User: I'd like to learn what makes an antibody better against one particular target, a glyoxalase from Xanthomonas. The sequence may be only one domain of the protein. Here are the two starting sequences, which I'll number sequentially along each chain.

Target: MPPGKQLQRTNAISVALNVDDNLEAERVYAALADGGQGQLPIAATFWAERFGVCTDRFGVQWLVNSRYRSP

Starting antibody, heavy-chain and light-chain variable domains: VH: EVQLVESGGGLVQPGGSLRLSCVASGFTFNDGLMNWVRQAPGKGLEWLSYILSFINFIYYADSVKGRFTISRDNAKNSMYLQMNSLRAEDTAVYYCVRFDFVPYGGHIFAIADSWGQGTLVTVSS VL: DIVMTQSPLSLPVTPGEPASISCRSSQSYVGGYEIFPDWYLQKPGQSPQLLIYLASKRFSGVPDRFSGSGSGTDFTLKISRVEAEDVGVYYCMQTYYVFTFGQGTRLEIK

Where does the antibody sit?

Model: It sits on a largely hydrophobic face of the target. Strands contribute Ser14, Ala16, Asn18, Leu40, Phe51, Val53, Gln61, Leu63 and Asn65. Loops add Arg9, the stretch from Pro41 to Trp47, and the tail from Tyr68 to Pro71. In the starting model, the heavy-chain loop CDR-H3 covers target Leu40, Ala43, Ala44, Thr45 and Phe51, while CDR-H2 lies over Phe46, Trp47 and the strands. The light chain reaches target Phe46 and the tail. A structure prediction model produced both the structures and the binding outcomes discussed here; none of it is measured, and whether any of these antibodies really binds is unknown.

User: Then let's take one step at a time, always comparing with the best design so far, which I'll call the parent sequence. First, light-chain phenylalanine 59 to glycine, in CDR-L2. Does predicted binding drop?

Model: No, it is predicted to hold steady, so the parent sequence stays as it was. Phe59 has no lasting contact with the target, and neither does the glycine. Light-chain Tyr97 loses its contact with target Ser70, at no visible cost. The likely reason for the flat result is that this side chain contributes little to the interface.

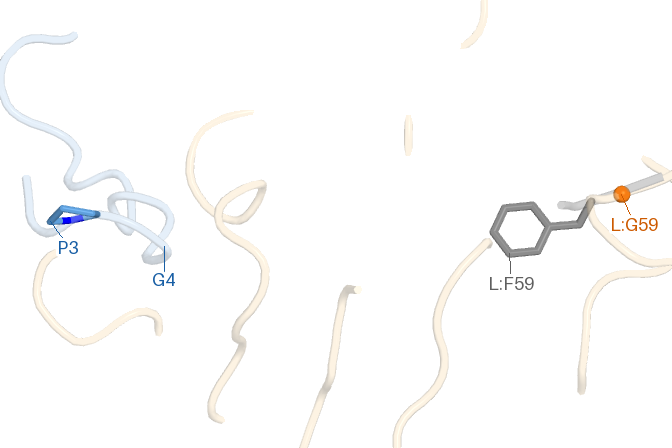
Light-chain phenylalanine 59 to glycine, with the old side chain in gray, the new residue in orange, and target Pro3 and Gly4 in blue. Each close-up shows one of several predicted models, with close polar atoms joined by dashes; the description keeps to bonds found in a majority of the models.

User: What about alanine at the same place, light-chain phenylalanine 59 to alanine? Would the binder be expected to hold on more firmly?

Model: No, about as firmly as before, by the prediction, and the parent sequence is again unchanged. Alanine also makes no lasting contact with the target. Together the two mutations suggest that a large aromatic side chain isn't needed here.

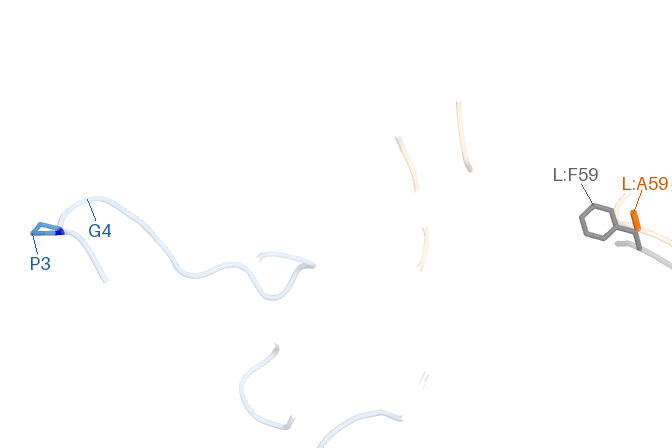
Light-chain phenylalanine 59 to alanine, beside target Pro3 and Gly4.

User: Now CDR-L3. Rank light-chain tyrosine 97 to tryptophan against the parent sequence: which should bind more strongly?

Model: The variant is predicted to be stronger, and it becomes the new parent sequence. Tyr97 packs against target Phe46, Ser70 and Pro71, and its side chain hydrogen-bonds to the backbone of Arg69. Trp97 keeps that packing and extends it to target Trp47 and Arg69, while its side-chain hydrogen bond moves to the backbone of Phe46. Heavy-chain Ile55 also gains target Ala16. A plausible reason is that the larger aromatic side chain covers more of this hydrophobic surface.

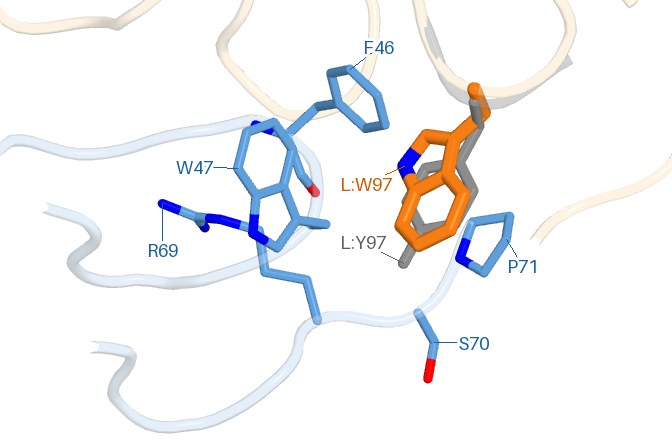
Light-chain tyrosine 97 to tryptophan, with target Phe46, Trp47, Arg69, Ser70 and Pro71.

User: With Trp97 in place, consider heavy-chain isoleucine 108 to aspartate, in CDR-H3. Does predicted binding drop?

Model: Yes, it is predicted to drop, so the parent sequence keeps Ile108. That isoleucine nestles among target Leu40, Ala43, Thr45 and Phe51, and its backbone pairs with the backbone of Ala44. Aspartate keeps only the backbone pairing, and the whole modelled pose shifts, with heavy-chain Phe54 and Ile55 trading or losing contacts on the strands. The probable problem is a negative charge placed where the target offers mostly hydrophobic surface.

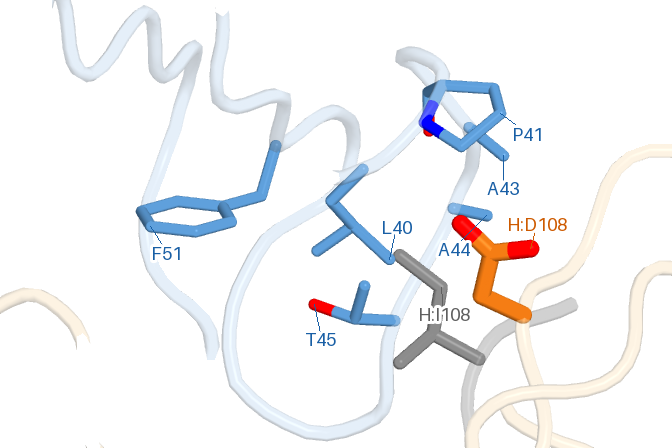
Heavy-chain isoleucine 108 to aspartate, with target Leu40, Pro41, Ala43, Ala44, Thr45 and Phe51.

User: Over in CDR-H2, would heavy-chain tyrosine 50 to glycine be expected to give a firmer hold?

Model: No, a far weaker one is predicted, and the parent sequence keeps Tyr50. The tyrosine packs against target Phe46; glycine has no side chain to do so. Heavy-chain Leu33 and Ala110 move onto Phe46 instead, but contacts elsewhere are lost, including light-chain Trp97 with target Arg69. The likeliest cause is the missing aromatic bulk against Phe46, which the smaller neighbors don't seem to replace.

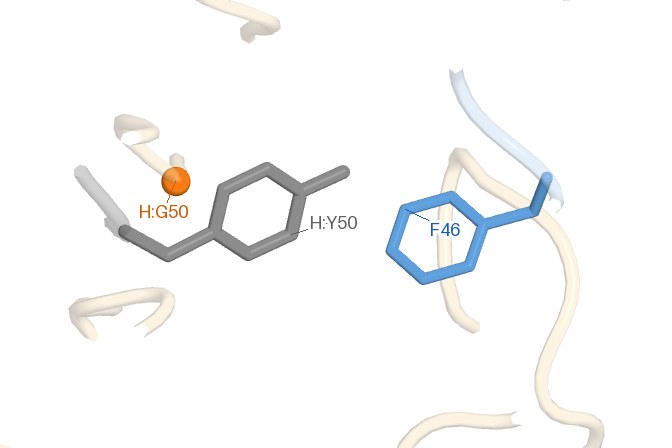
Heavy-chain tyrosine 50 to glycine, with target Phe46.

User: Close by is heavy-chain leucine 52 to phenylalanine. Rank it against the parent sequence.

Model: Neither leads; they are predicted to be equivalent, and the parent sequence keeps Leu52. Leucine touches target Trp47 and Phe51. Phenylalanine stays on Trp47 but loses Phe51, and heavy-chain Ile55 lets go of target Ala16. Retaining a hydrophobic contact with Trp47 may be enough to hold the result level.

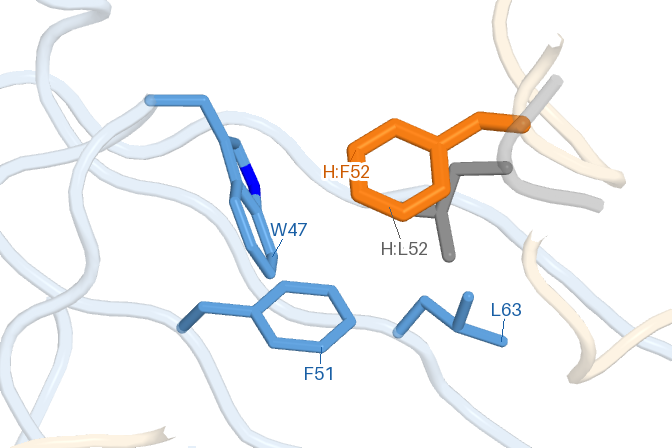
Heavy-chain leucine 52 to phenylalanine, with target Trp47, Phe51 and Leu63.

User: Back to CDR-H3, with heavy-chain phenylalanine 101 to isoleucine. Does predicted binding drop?

Model: Yes, and by a large margin in the prediction, so the parent sequence keeps Phe101. The phenylalanine spans target Leu40, Trp47 and Phe51, whereas isoleucine makes only slight contact with Leu40. The pose shifts too, and new contacts elsewhere, such as a hydrogen bond from the backbone of light-chain Gly31 to target Arg69, don't rescue it. Isoleucine is just as greasy, so its smaller size and different shape are the more likely trouble.

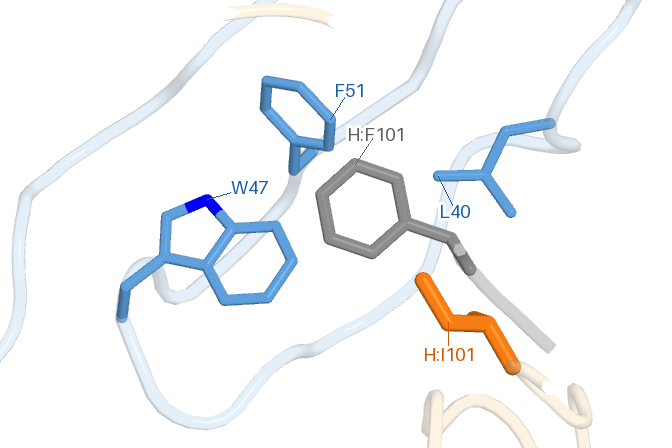
Heavy-chain phenylalanine 101 to isoleucine, with target Leu40, Trp47 and Phe51.

User: I'd like to return to the CDR-H2 tyrosine. Would heavy-chain tyrosine 50 to asparagine be expected to hold the target more firmly?

Model: No, far less firmly, according to the prediction, and Tyr50 stays. Like glycine, asparagine makes no lasting contact with target Phe46. Heavy-chain Leu52 also loses target Phe51, and Ile55 loses Ala16. Asparagine does have a side chain, but it is small and polar, which probably makes it a poor partner for an aromatic ring.

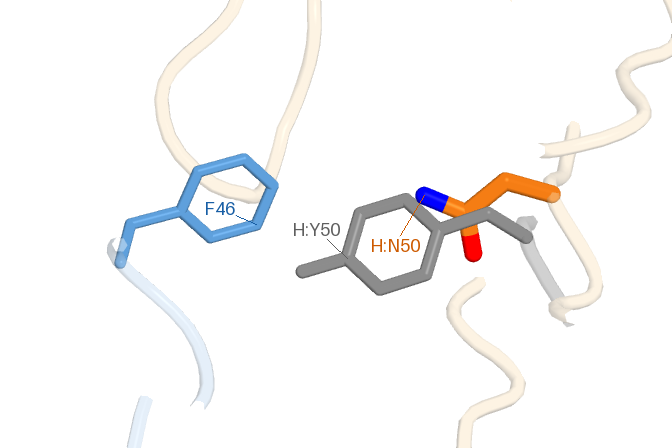
Heavy-chain tyrosine 50 to asparagine, with target Phe46.

User: And if position 101 takes leucine instead, heavy-chain phenylalanine 101 to leucine? Which ranks higher, that or the parent sequence?

Model: Neither; the prediction puts them level, and the parent sequence keeps Phe101. Leucine holds on to target Leu40 and Trp47 and gives up only Phe51. Leucine and isoleucine are equally large, so the contrast between them points to side-chain shape: leucine's seems to let it stay on Leu40 and Trp47.

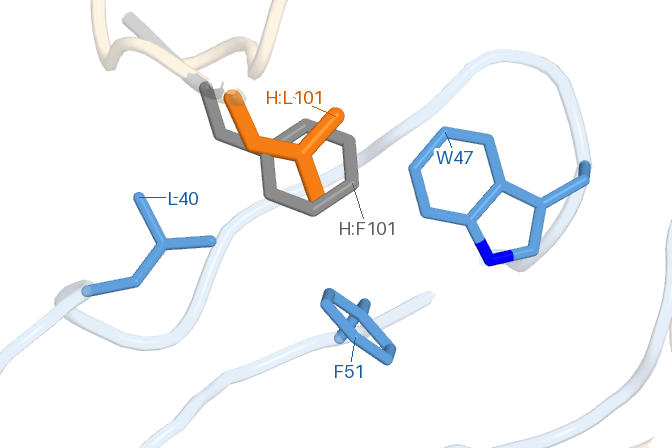
Heavy-chain phenylalanine 101 to leucine, with target Leu40, Trp47 and Phe51.

User: Aspartate has been tried at position 108. What about the opposite charge, heavy-chain isoleucine 108 to arginine? Does predicted binding drop?

Model: Yes, it is predicted to drop sharply, and Ile108 remains in the parent sequence. Arginine is not short of contacts: it packs on target Leu40, Pro41 and Ala43, its side chain hydrogen-bonds to the backbone of Pro41, and the backbone pairing with Ala44 survives. But it loses Thr45 and Phe51, and the pose shifts. Since both charges fare badly, the likely lesson is that a charged side chain doesn't suit this hydrophobic spot.

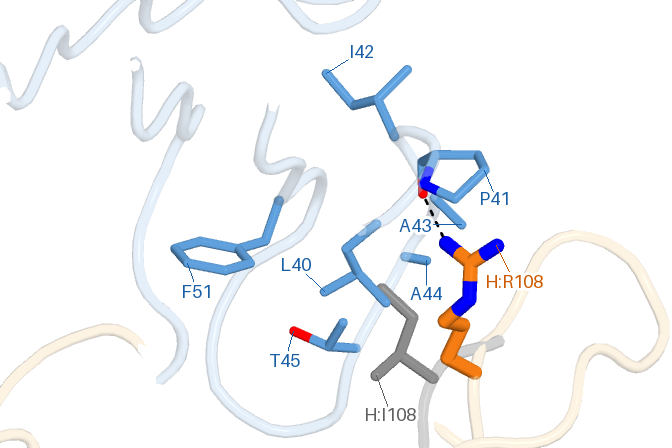
Heavy-chain isoleucine 108 to arginine, with target Leu40, Pro41, Ile42, Ala43, Ala44, Thr45 and Phe51.

User: Next door is heavy-chain histidine 107 to phenylalanine. Would that be expected to tighten the hold?

Model: Yes, firmer binding is predicted, and this mutation joins Trp97 in the parent sequence. His107 packs on target Ala44; Phe107 does the same and reaches Thr45 as well. The contact gain is modest, but a larger, less polar ring probably suits this part of the loop better than histidine.

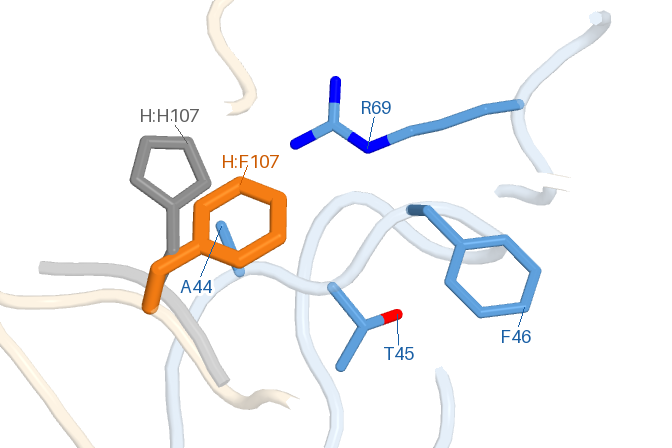
Heavy-chain histidine 107 to phenylalanine, with target Ala44, Thr45, Phe46 and Arg69.

User: So the parent sequence now carries both Trp97 and Phe107. Rank light-chain tryptophan 97 to valine against it.

Model: The parent sequence is predicted to bind far more strongly, so Trp97 stays. Valine still touches target Arg69, Ser70 and Pro71, but it loses the packing on Phe46 and Trp47 and the side-chain hydrogen bond to the Phe46 backbone. The pose shifts, and heavy-chain Phe101 slides off target Leu40 and Phe51 and onto Phe46. Valine is probably too small to cover both the tail and the Phe46 region.

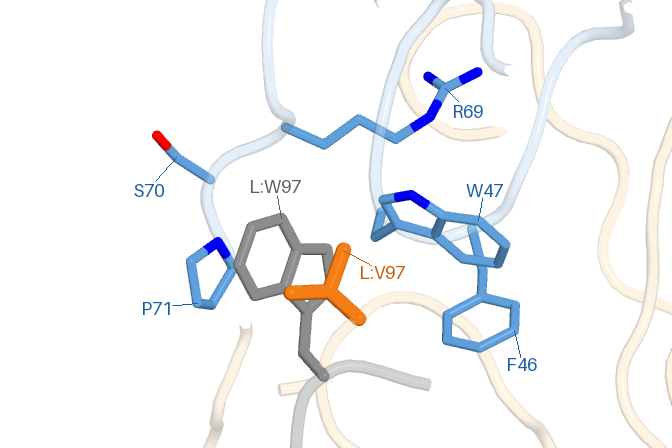
Light-chain tryptophan 97 to valine, with target Phe46, Trp47, Arg69, Ser70 and Pro71.

User: Leucine is a little longer. With light-chain tryptophan 97 to leucine, does predicted binding drop?

Model: Yes, again by a large margin in the prediction, and Trp97 stays. Leucine repeats valine's pattern: it keeps target Arg69, Ser70 and Pro71 but loses Phe46 and Trp47. The pose shifts here as well, and heavy-chain Phe101 again leaves Leu40 and Phe51. The extra length doesn't help, which suggests that a hydrophobic side chain without an aromatic ring falls short at this position.

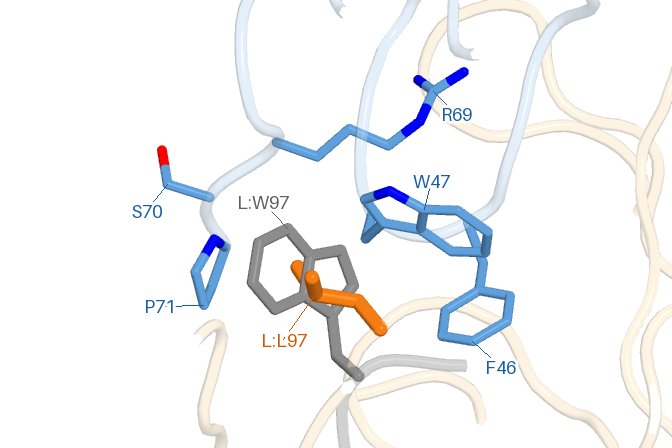
Light-chain tryptophan 97 to leucine, with target Phe46, Trp47, Arg69, Ser70 and Pro71.

User: In CDR-L1, would light-chain glycine 31 to lysine be expected to hold the target more firmly?

Model: No, about as firmly as before, by the prediction, and the parent sequence keeps Gly31. Glycine only grazes target Arg69. Lysine packs on Pro71, and its side chain hydrogen-bonds to the backbone of Ser70 and Pro71. These look like useful gains, yet the predicted outcome doesn't move. Perhaps holding a long, flexible side chain in place costs about as much as the new contacts return.

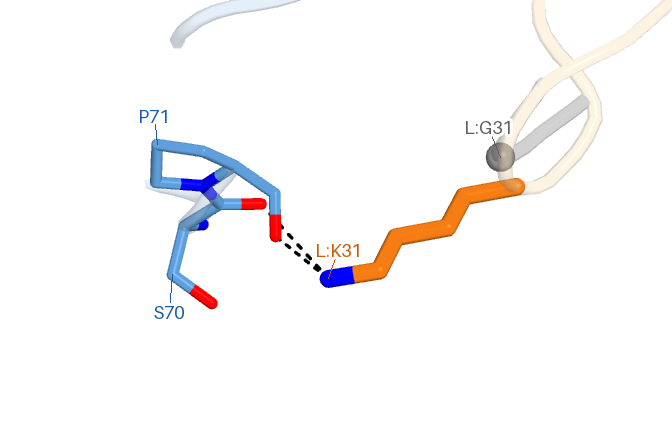
Light-chain glycine 31 to lysine, with target Ser70 and Pro71.

User: Heavy-chain tyrosine 59 to phenylalanine, in CDR-H2, removes just a hydroxyl group. How does it rank?

Model: Level with the parent sequence, by the prediction, so Tyr59 is kept. Both residues pack on target Pro71. The tyrosine's hydroxyl has no hydrogen bond to the target in the model, which would explain why losing it changes little.

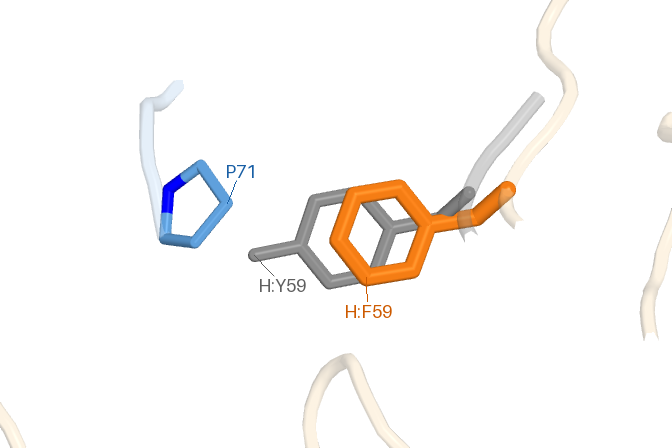
Heavy-chain tyrosine 59 to phenylalanine, with target Pro71.

User: Light-chain lysine 57 to asparagine brings us back to CDR-L2. Does predicted binding drop?

Model: No, it is predicted to hold steady, and the parent sequence keeps Lys57. Neither residue makes a lasting contact with the target, so swapping a long, charged side chain for a short, neutral one probably has little to act on.

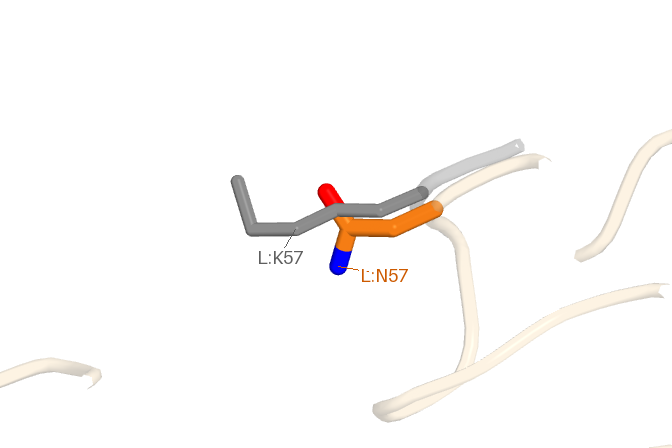
Light-chain lysine 57 to asparagine, with no target residue close enough to be drawn.

User: Position 52 has already taken phenylalanine. Would heavy-chain leucine 52 to isoleucine be expected to do better than the parent sequence?

Model: No, about equally well is the prediction, and Leu52 is retained. Isoleucine keeps the contact with target Trp47 and loses the one with Phe51, just as phenylalanine does. It seems that a hydrophobic side chain on Trp47 is what matters here, and that the touch on Phe51 can be spared.

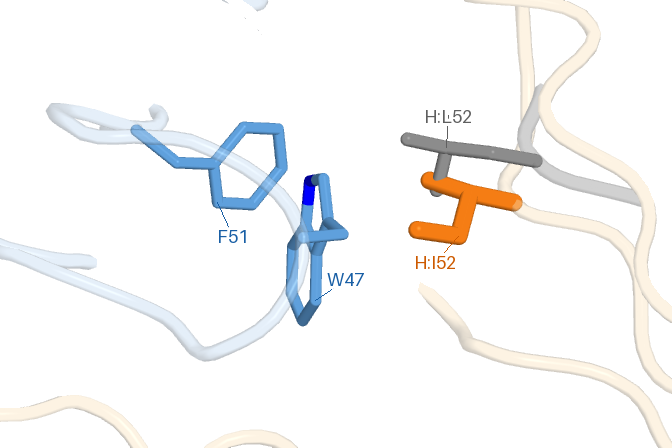
Heavy-chain leucine 52 to isoleucine, with target Trp47 and Phe51.

User: And heavy-chain isoleucine 55 to leucine, also in CDR-H2? Which is stronger, the variant or the parent sequence?

Model: Neither; they are predicted to be equivalent, and Ile55 stays. Isoleucine packs on target Ala16 and Asn65. Leucine keeps both, adds Phe51, and gains a hydrogen bond from its backbone to Tyr68. The contacts alone don't explain why these additions bring no predicted benefit.

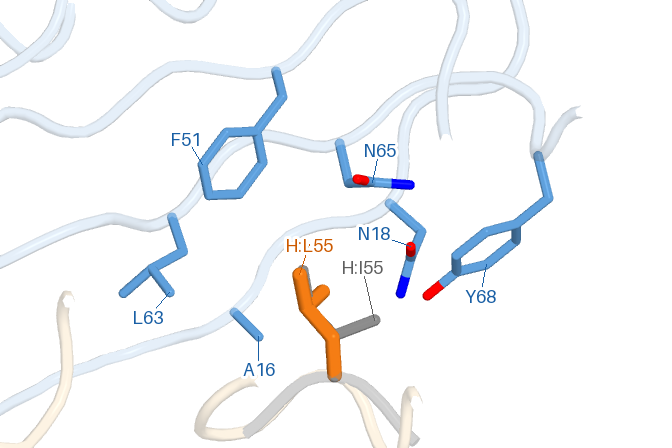
Heavy-chain isoleucine 55 to leucine, with target Ala16, Asn18, Phe51, Leu63, Asn65 and Tyr68.

User: Which design comes out best overall?

Model: The one carrying light-chain tyrosine 97 to tryptophan and heavy-chain histidine 107 to phenylalanine. It is predicted to bind far better than the starting antibody, though confidence in its modelled interface is only moderate.

Best design, heavy-chain and light-chain variable domains: VH: EVQLVESGGGLVQPGGSLRLSCVASGFTFNDGLMNWVRQAPGKGLEWLSYILSFINFIYYADSVKGRFTISRDNAKNSMYLQMNSLRAEDTAVYYCVRFDFVPYGGFIFAIADSWGQGTLVTVSS VL: DIVMTQSPLSLPVTPGEPASISCRSSQSYVGGYEIFPDWYLQKPGQSPQLLIYLASKRFSGVPDRFSGSGSGTDFTLKISRVEAEDVGVYYCMQTYWVFTFGQGTRLEIK

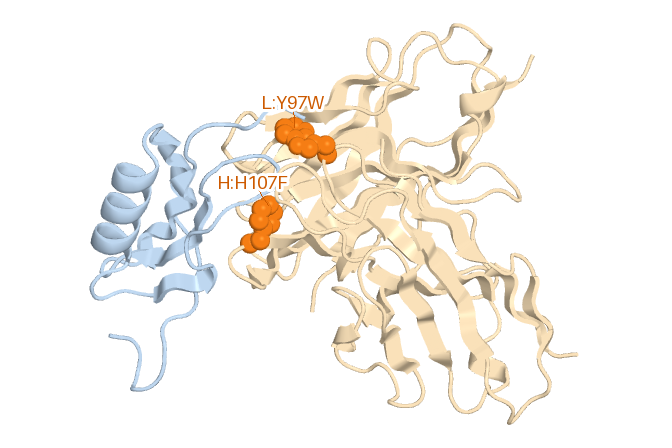
The whole complex, with the target in pale blue, the antibody in pale orange, and the side chains that differ from the start as orange spheres.

User: What, then, does this target want from a binder?

Model: The predictions favor aromatic and hydrophobic side chains on the surface around target Leu40, Phe46, Trp47 and Phe51. At light-chain 97 they favor tryptophan, which bridges Phe46, Trp47 and the tail; tyrosine is weaker, and valine and leucine are far worse. Heavy-chain 50 calls for tyrosine against Phe46, since neither glycine nor asparagine replaces it. Heavy-chain 101 needs a side chain that stays on Leu40 and Trp47: phenylalanine or leucine, but not isoleucine. Heavy-chain 107 does better with phenylalanine than with histidine.

At heavy-chain 108, the predictions favor keeping isoleucine and avoiding either charge. Heavy-chain 52 and 55 are more forgiving, provided the residue stays hydrophobic; nothing polar has been tried at either. Heavy-chain 59 accepts tyrosine or phenylalanine on Pro71. Light-chain 57 and 59, which lie away from the contacts, tolerate the changes tried and offer little to gain. Light-chain 31 adds a caution: new hydrogen bonds at the edge of an interface don't guarantee a better prediction.